User: A tryptophan on a target helix stands out at this site, with several binder side chains gathered around it. The target is a redoxin domain-containing protein from a Gammaproteobacteria bacterium, and the binder is a 63-residue minibinder.

Target: MKKIIILLLLLSFNASALNIKDIKFLNSEGKEVDISQIDSEIIFEWSNLECPYVKRHYGSNNMQTTQKFAKSKNVIWITVISSAEGKQGYIQPNDAVNTFASFGSFPDHILVDKNGDLGKKFNAKTTPHIFIADKNKDIVYQGAIDDAGGTRFWTTDLNQSTNFVKKVVNDIKSNKPLSVSKTRPYGCSVKYG

Starting binder: NPKMESYAELLLDARADGFSAEQFLAFLKKNKLGGDFASFFKSDEEFEQYVRDAMAEYDRRHQ

Predicted starting complex, target first:
């Protein structure tokens, strides 16, 4: 039994913690990126530039301010587009850098995940949806960029919101226990195929 | 129209959070959003009527 099945359920819960060290991809410029070779924490931003939630985060500079913070802490930023071809937000790889730059974005890498395999591996649900990996490549945070979800989204100045990316990165860099590890993401649904 | 899907999501989220059509339209203007959403309509009047109608339909389904 039966106690072994209960123990296996607990072990399955522990085994469901996502480690990403084995992920390799070609970024939008055709450069191979090997996650195991990145010496820093990594922030993943799921994005769709036609999504009004994403447009507001860039229009307010909330996203760029967060990217600037990450850069100041030597944290790598990877923007991922999991919109399938023919769906909202799909970008040809050759257009991705210039299009994101036109929004003032400056990620270290852009990944066009057109088959959605990476998005489904992370269980990315919205744009934006944030994931943070520590130096061991364990996902230690997943959720929203900030606490301005729900009813607060319509009235909150995003630059006055609590930024979860800054909180998590500061905790990691200070060797402190994370004050937050999971929040509810808010945004448009990811436009998988 | 698949490209309208995300704006429909935003509109329905706003209504679920208790926003009126007028409040939603003001939110779009304040944040410089929805020009591309409005461009699917023949006029601003038609767009604004669409917002009102969509919220009324939401209300009927979520009494």
């Amino acid at each position: 039994m039966k106690k072994i099945i209960i123990l296996l359920l607990l072990l399955s819960f522990n085994a469901s913690a996502l480690n990403i060290k084995d992920i390799k991809f070609l970024n939008s410029e055709g450069k191979e990126v090997d996650i195991s070779q990145i010496d820093s924490e990594i922030i993943f931003e799921w994005s769709n530039l036609e999504c009004p939630y994403v447009k507001r985060h860039y229009g307010s500079n909330n996203m760029q301010t967060t990217q600037k913070f990450a850069k100041s802490k030597n944290v790598i930023w990877i923007t991922v587009i999991s919109s399938a071809e023919g769906k909202q937000g799909y970008i040809q790889p050759n257009d991705a850098v210039n299009t994101f730059a036109s929004f003032g974005s400056f990620p270290d890498h852009i990944l066009v995940d057109k088959n959605g395999d990476l998005g489904k591996k992370f269980n990315a649900k919205t744009t934006p949806h944030i994931f943070i990996a520590d130096k061991n490549k364990d996902i230690v945070y997943q959720g929203a960029i900030d606490d301005a979800g729900g009813t607060r989204f319509w009235t909150t100045d995003l630059n006055q919101s609590t930024n979860f990316v800054k909180k998590v990165v500061n905790d990691i860099k200070s060797n402190k226990p994370l004050s937050v590890s999971k929040t509810r993401p808010y945004g448009c649904s990811v436009k998988y195929g | 129209n698949p490209k309208m899907e995300s704006y429909a999501e935003l509109l329905l989220d706003a209504r679920a959070d208790g926003f009126s059509a007028e409040q939603f339209l003001a939110f779009l203007k304040k944040n410089k959003l929805g020009g591309d959403f409005a461009s699917f309509f023949k006029s601003d009047e038609e767009f604004e009527q669409y917002v009102r109608d969509a919220m009324a339909e939401y209300d009927r389904r979520h009494q």

How do they fit together?

Expert: That tryptophan is target W154, surrounded by binder L10, A14, D17, F19 and F27. The binder's first helix also meets target P52, Y53, Q88 and a loop bearing C188, S189 and K191. Its second and third helices reach target R56 and K55, respectively. All structures and outcomes here are computed predictions, untested by experiment.

User: Binder S6, in the first helix, hydrogen-bonds to target Q88 and rests against C188. Would S6G be expected to raise or lower binding relative to the start?

Expert: Raise it, most likely. Glycine only grazes target P52, Q88 and C188. The hydrogen bond goes, so having no side chain may simply suit this tight spot. This candidate becomes the running best.

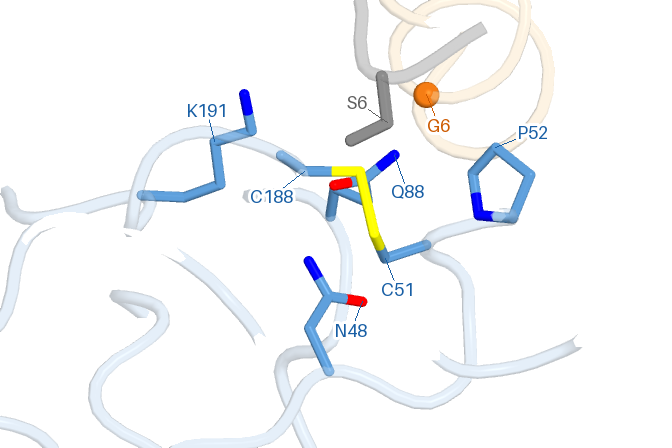
S6G near target P52, Q88 and C188, with the old side chain gray, the new residue orange and target residues blue. Throughout, dashed lines are the polar contacts of just the one model drawn; a bond that most other predictions lack is treated as absent in the text.

User: Binder E9, a turn along, touches target C188, hydrogen-bonds to the backbone and side chain of S189, and forms a salt bridge with K191. Is E9R expected to be affinity-enhancing or affinity-reducing?

Expert: Expected to be strongly reducing. Arginine keeps only a faint contact with target S189. It cannot accept hydrogen bonds as glutamate does, and its positive charge is probably unwelcome beside target K191.

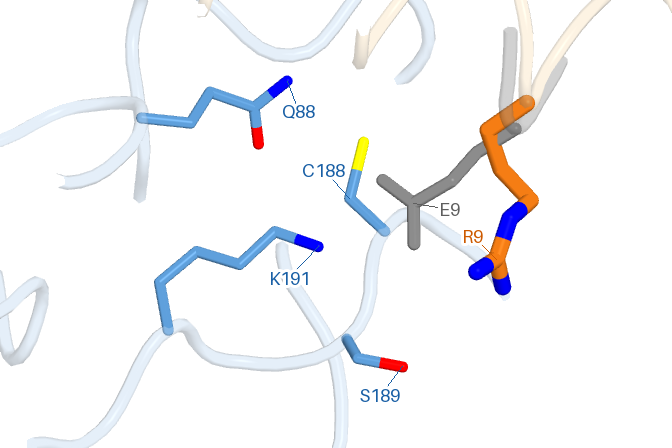
E9R beside target C188, S189 and K191.

User: Binder D17, also in the first helix, lies against target T151 and hydrogen-bonds to W154. Is D17S an improvement over the running best?

Expert: No, it's a predicted step backward. Serine still bonds to target W154 but loses T151, suggesting that aspartate's reach or charge matters too.

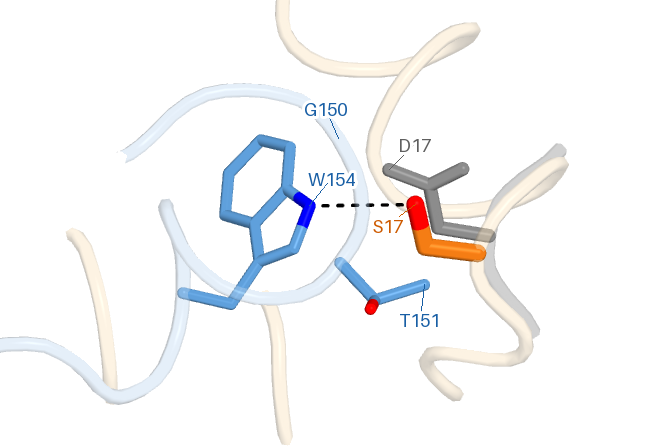
D17S with target G150, T151 and W154.

User: In the second helix, binder F27 nestles against target R56, F153 and W154. Would F27E be expected to raise or lower binding?

Expert: Lower it, most likely. Glutamate touches only target W154, and a carboxylate probably suits this aromatic patch poorly. Binder K3 and Y7 gain polar contacts, but D17 loses its hydrogen bond, and N31 and L33 lose packing.

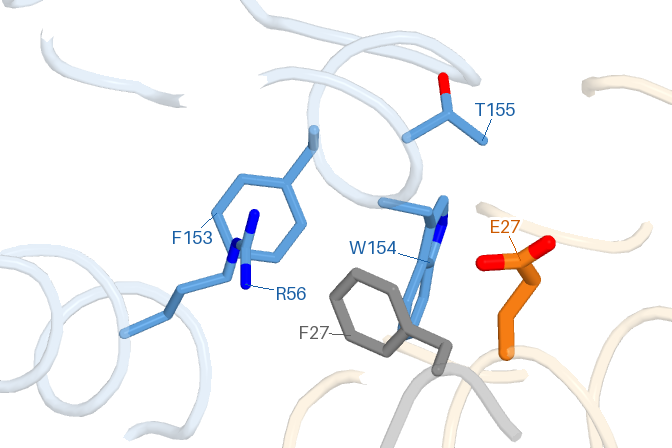
F27E facing target R56, F153 and W154.

User: Binder E48, in the fourth helix, has no lasting contact with the target. Is E48R expected to enhance or reduce affinity?

Expert: Expected to do neither. Arginine also stays clear of the target, which may be why the charge reversal is tolerated. The running best keeps E48.

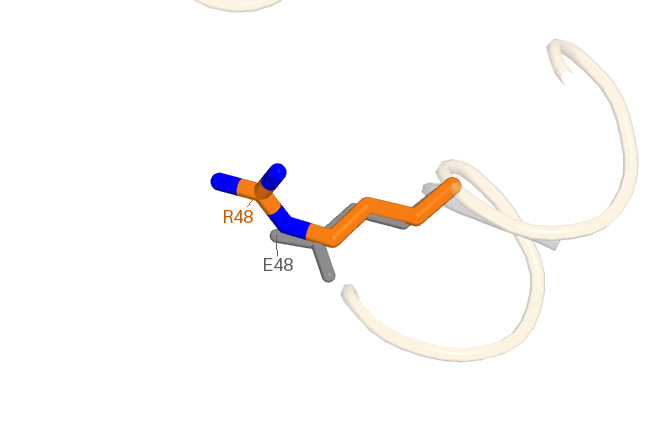
E48R, with no target residue near enough to draw.

User: Binder F19 leans on target W154 from a loop. Does the F19L candidate improve on the running best?

Expert: Yes, it's a predicted improvement. Leucine meets the same tryptophan, so the contacts alone don't explain the gain; perhaps a smaller hydrophobic group fits the ring more comfortably. F19L joins S6G in the running best.

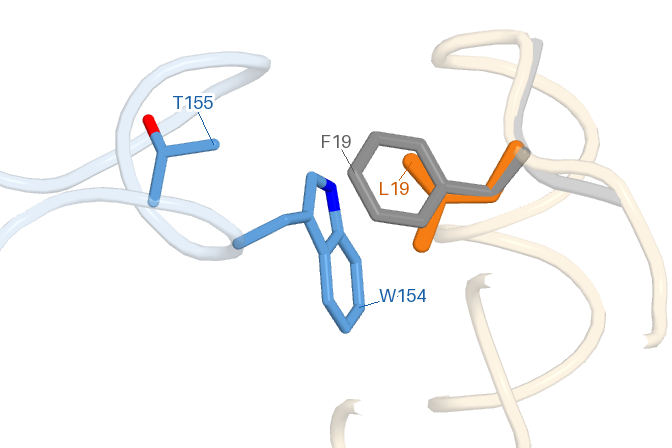
F19L next to target W154 and T155.

User: Binder D13, in the first helix, hydrogen-bonds to target Y53. Would D13F be expected to raise or lower binding?

Expert: Lower it, most likely. Phenylalanine lies against target Y53 but cannot replace the hydrogen bond. That tyrosine seems better served by a polar partner here.

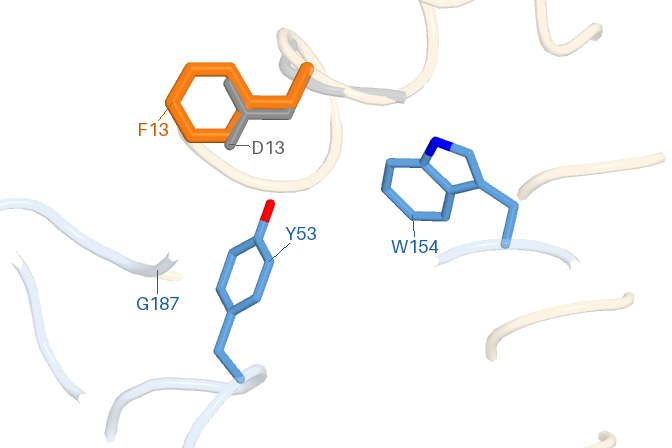
D13F near target Y53 and W154.

User: Back to binder F27 and its contacts with target R56, F153 and W154. Is F27L expected to be affinity-enhancing or affinity-reducing?

Expert: Expected to be sharply reducing. Leucine retains only target W154. Binder K3, D17 and L28 pick up contacts, but A14 loses its packing on that tryptophan, D17 its hydrogen bond, and E9 its contact with target C188. Hydrophobicity alone seems insufficient; the broad ring probably spans the patch as leucine cannot.

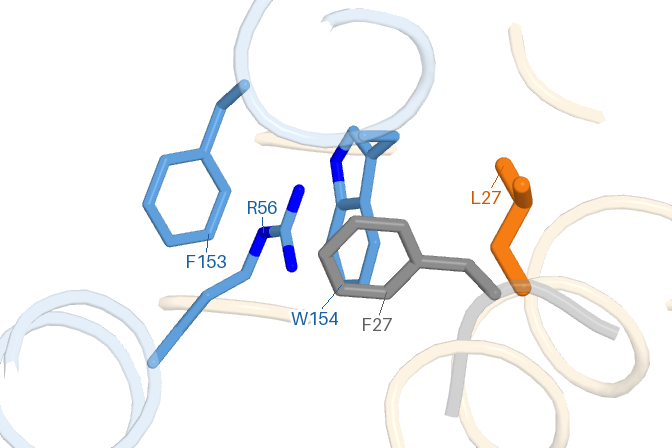
F27L beside target R56, F153 and W154.

User: Binder G6 just brushes target P52, Q88 and C188. Is G6F an improvement over the running best?

Expert: No, it's modelled as a step backward. Phenylalanine reaches target E50, P52, Q88 and K191, but binder E9 loses its contact with target C188 and a hydrogen bond to S189. Bulk here probably displaces a more valuable neighbour, consistent with glycine also outranking serine.

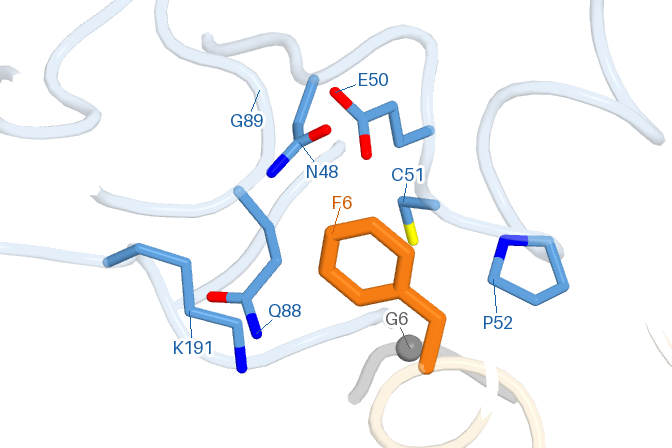
G6F among target E50, P52, Q88 and K191.

User: Binder P2, at the start of the first helix, skims target G86 and Q88. Would P2K be expected to raise or lower binding?

Expert: Neither; it would likely leave binding about unchanged. Lysine lies along target G86, K87 and Q88, making backbone hydrogen bonds with G86 and Q88. The cost of ordering a flexible residue may offset these contacts. P2 stays.

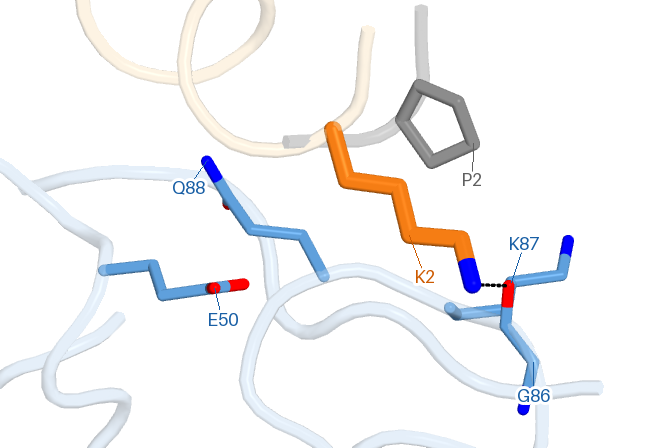
P2K alongside target G86, K87 and Q88.

User: Binder F47, in the fourth helix, makes no persistent target contact. Is F47A expected to enhance or reduce affinity?

Expert: Expected to enhance it. Alanine doesn't engage the target either, but new packing appears elsewhere: binder K3 with target E50, binder D13 with target W154, and binder D36 with target K55. The helices may settle differently, an indirect and uncertain explanation. The swap is carried forward with S6G+F19L.

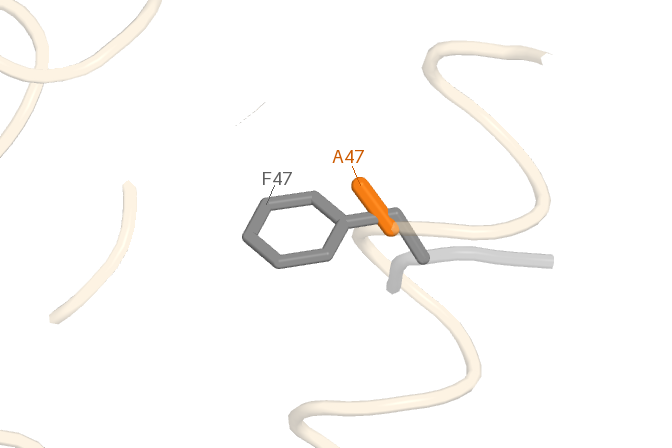
F47A, with no target residue within drawing range.

User: Binder E9 holds target C188, S189 and K191 through packing, hydrogen bonds and a salt bridge. Is E9M an improvement over the running best?

Expert: No, it's a predicted step backward. Methionine makes only glancing contact with them, while binder K3 loses its bond to target Q88 and binder E5 its packing on target K191. With arginine also faring poorly, the carboxylate appears to be what this loop favors.

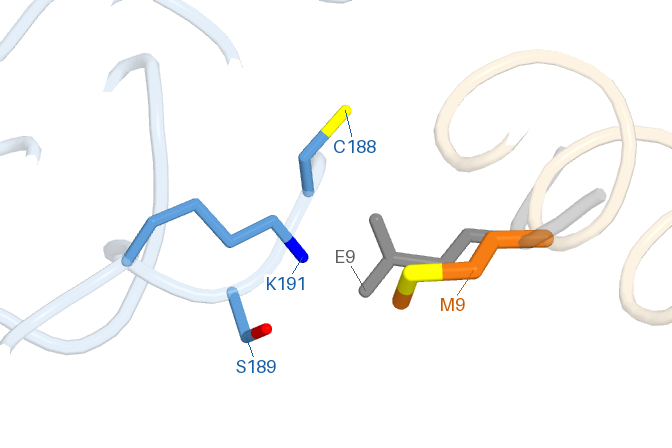
E9M facing target C188, S189 and K191.

User: Would F27K, replacing the binder ring that spans target R56, F153 and W154, be expected to raise or lower binding?

Expert: Lower it, most likely. Lysine touches target F153 and W154 and hydrogen-bonds to the latter's backbone, but loses R56. Binder D13 and A14 shift from target W154 to F153, and binder D17 from target T151 to R152. Glutamate, leucine and lysine all lose target R56, suggesting that the ring's value lies in bridging arginine and aromatics.

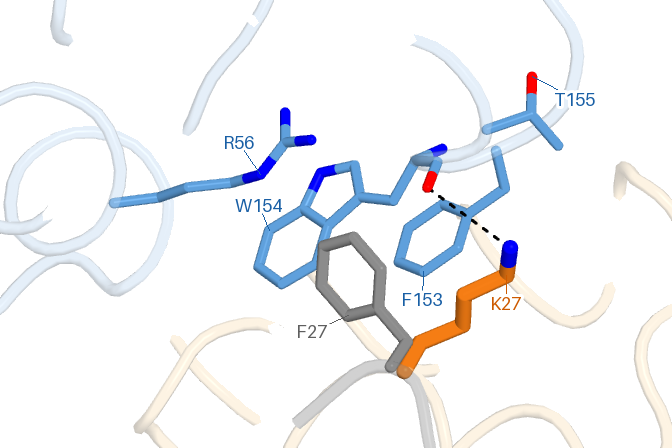
F27K with target R56, F153 and W154.

User: Binder L33, in the third helix, sits against target K55. Is L33S expected to be affinity-enhancing or affinity-reducing?

Expert: Expected to be reducing, by a wide margin. Serine scarcely reaches target K55 and R56. Binder F24 gains contact with target W154, but binder D13 and D36 lose packing and K3 loses a hydrogen bond. Leucine probably steadies this edge by covering the lysine's hydrocarbon stem.

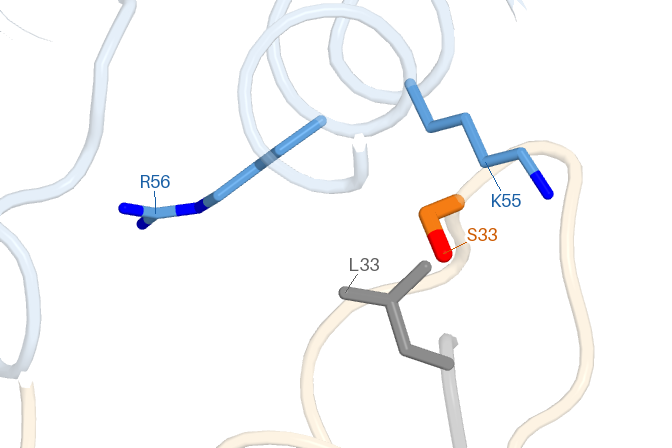
L33S near target K55 and R56, with the old binder overlaid on the new pose.

User: Next door, binder G34 has no stable contact with the target. Does G34Y improve on the running best?

Expert: No, it's predicted to be on par. Tyrosine finds no steady partner on the target either, so its ring apparently adds little. G34 stays.

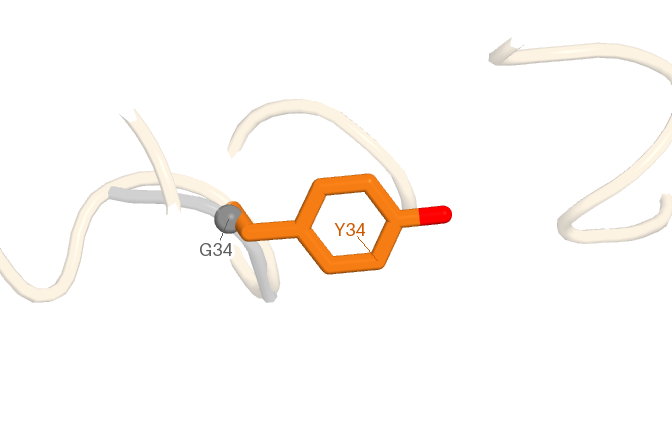
G34Y, with no target residue close enough to show.

User: Which candidate ranks best overall?

Expert: S6G+F19L+F47A, which is predicted to bind far better than the start and has a confidently modelled interface.

Its sequence: NPKMEGYAELLLDARADGLSAEQFLAFLKKNKLGGDFASFFKSDEEAEQYVRDAMAEYDRRHQ

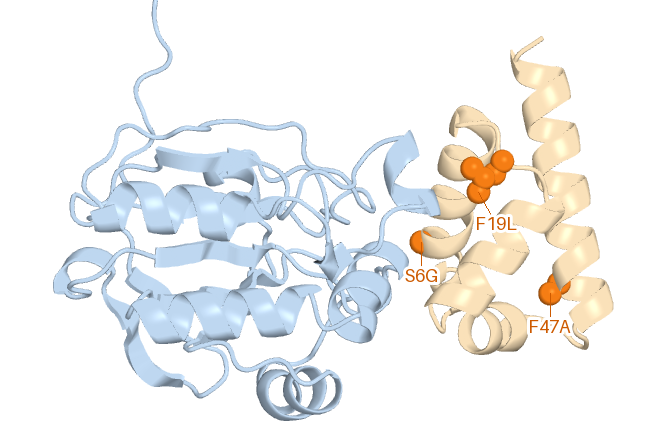
The whole final complex, with the target pale blue, the binder pale orange and the S6G+F19L+F47A positions as orange spheres.

User: What does this target want from a binder?

Expert: The predictions favor a hydrophobic cradle for target W154, made of binder L10, A14, L19 and F27. Leucine is preferred to phenylalanine at 19, whereas 27 favors the aromatic ring that also reaches target F153 and R56. At the edge, binder N31 hydrogen-bonds to target R56, while nonpolar L33 and acidic D36 of the binder hold target K55.

Along the first helix, they favor carboxylates: binder E9 for target S189 and K191, binder D13 for target Y53, and binder D17 for target T151 and W154. Small residues do better at binder position 6 and, away from the interface, at 47, while the swaps at 2, 34 and 48 make little difference.

They argue against bulk at binder position 6, removing the acids at 9, 13 or 17, and giving up the ring at 27. The largest predicted losses come with arginine at 9, leucine at 27 and serine at 33.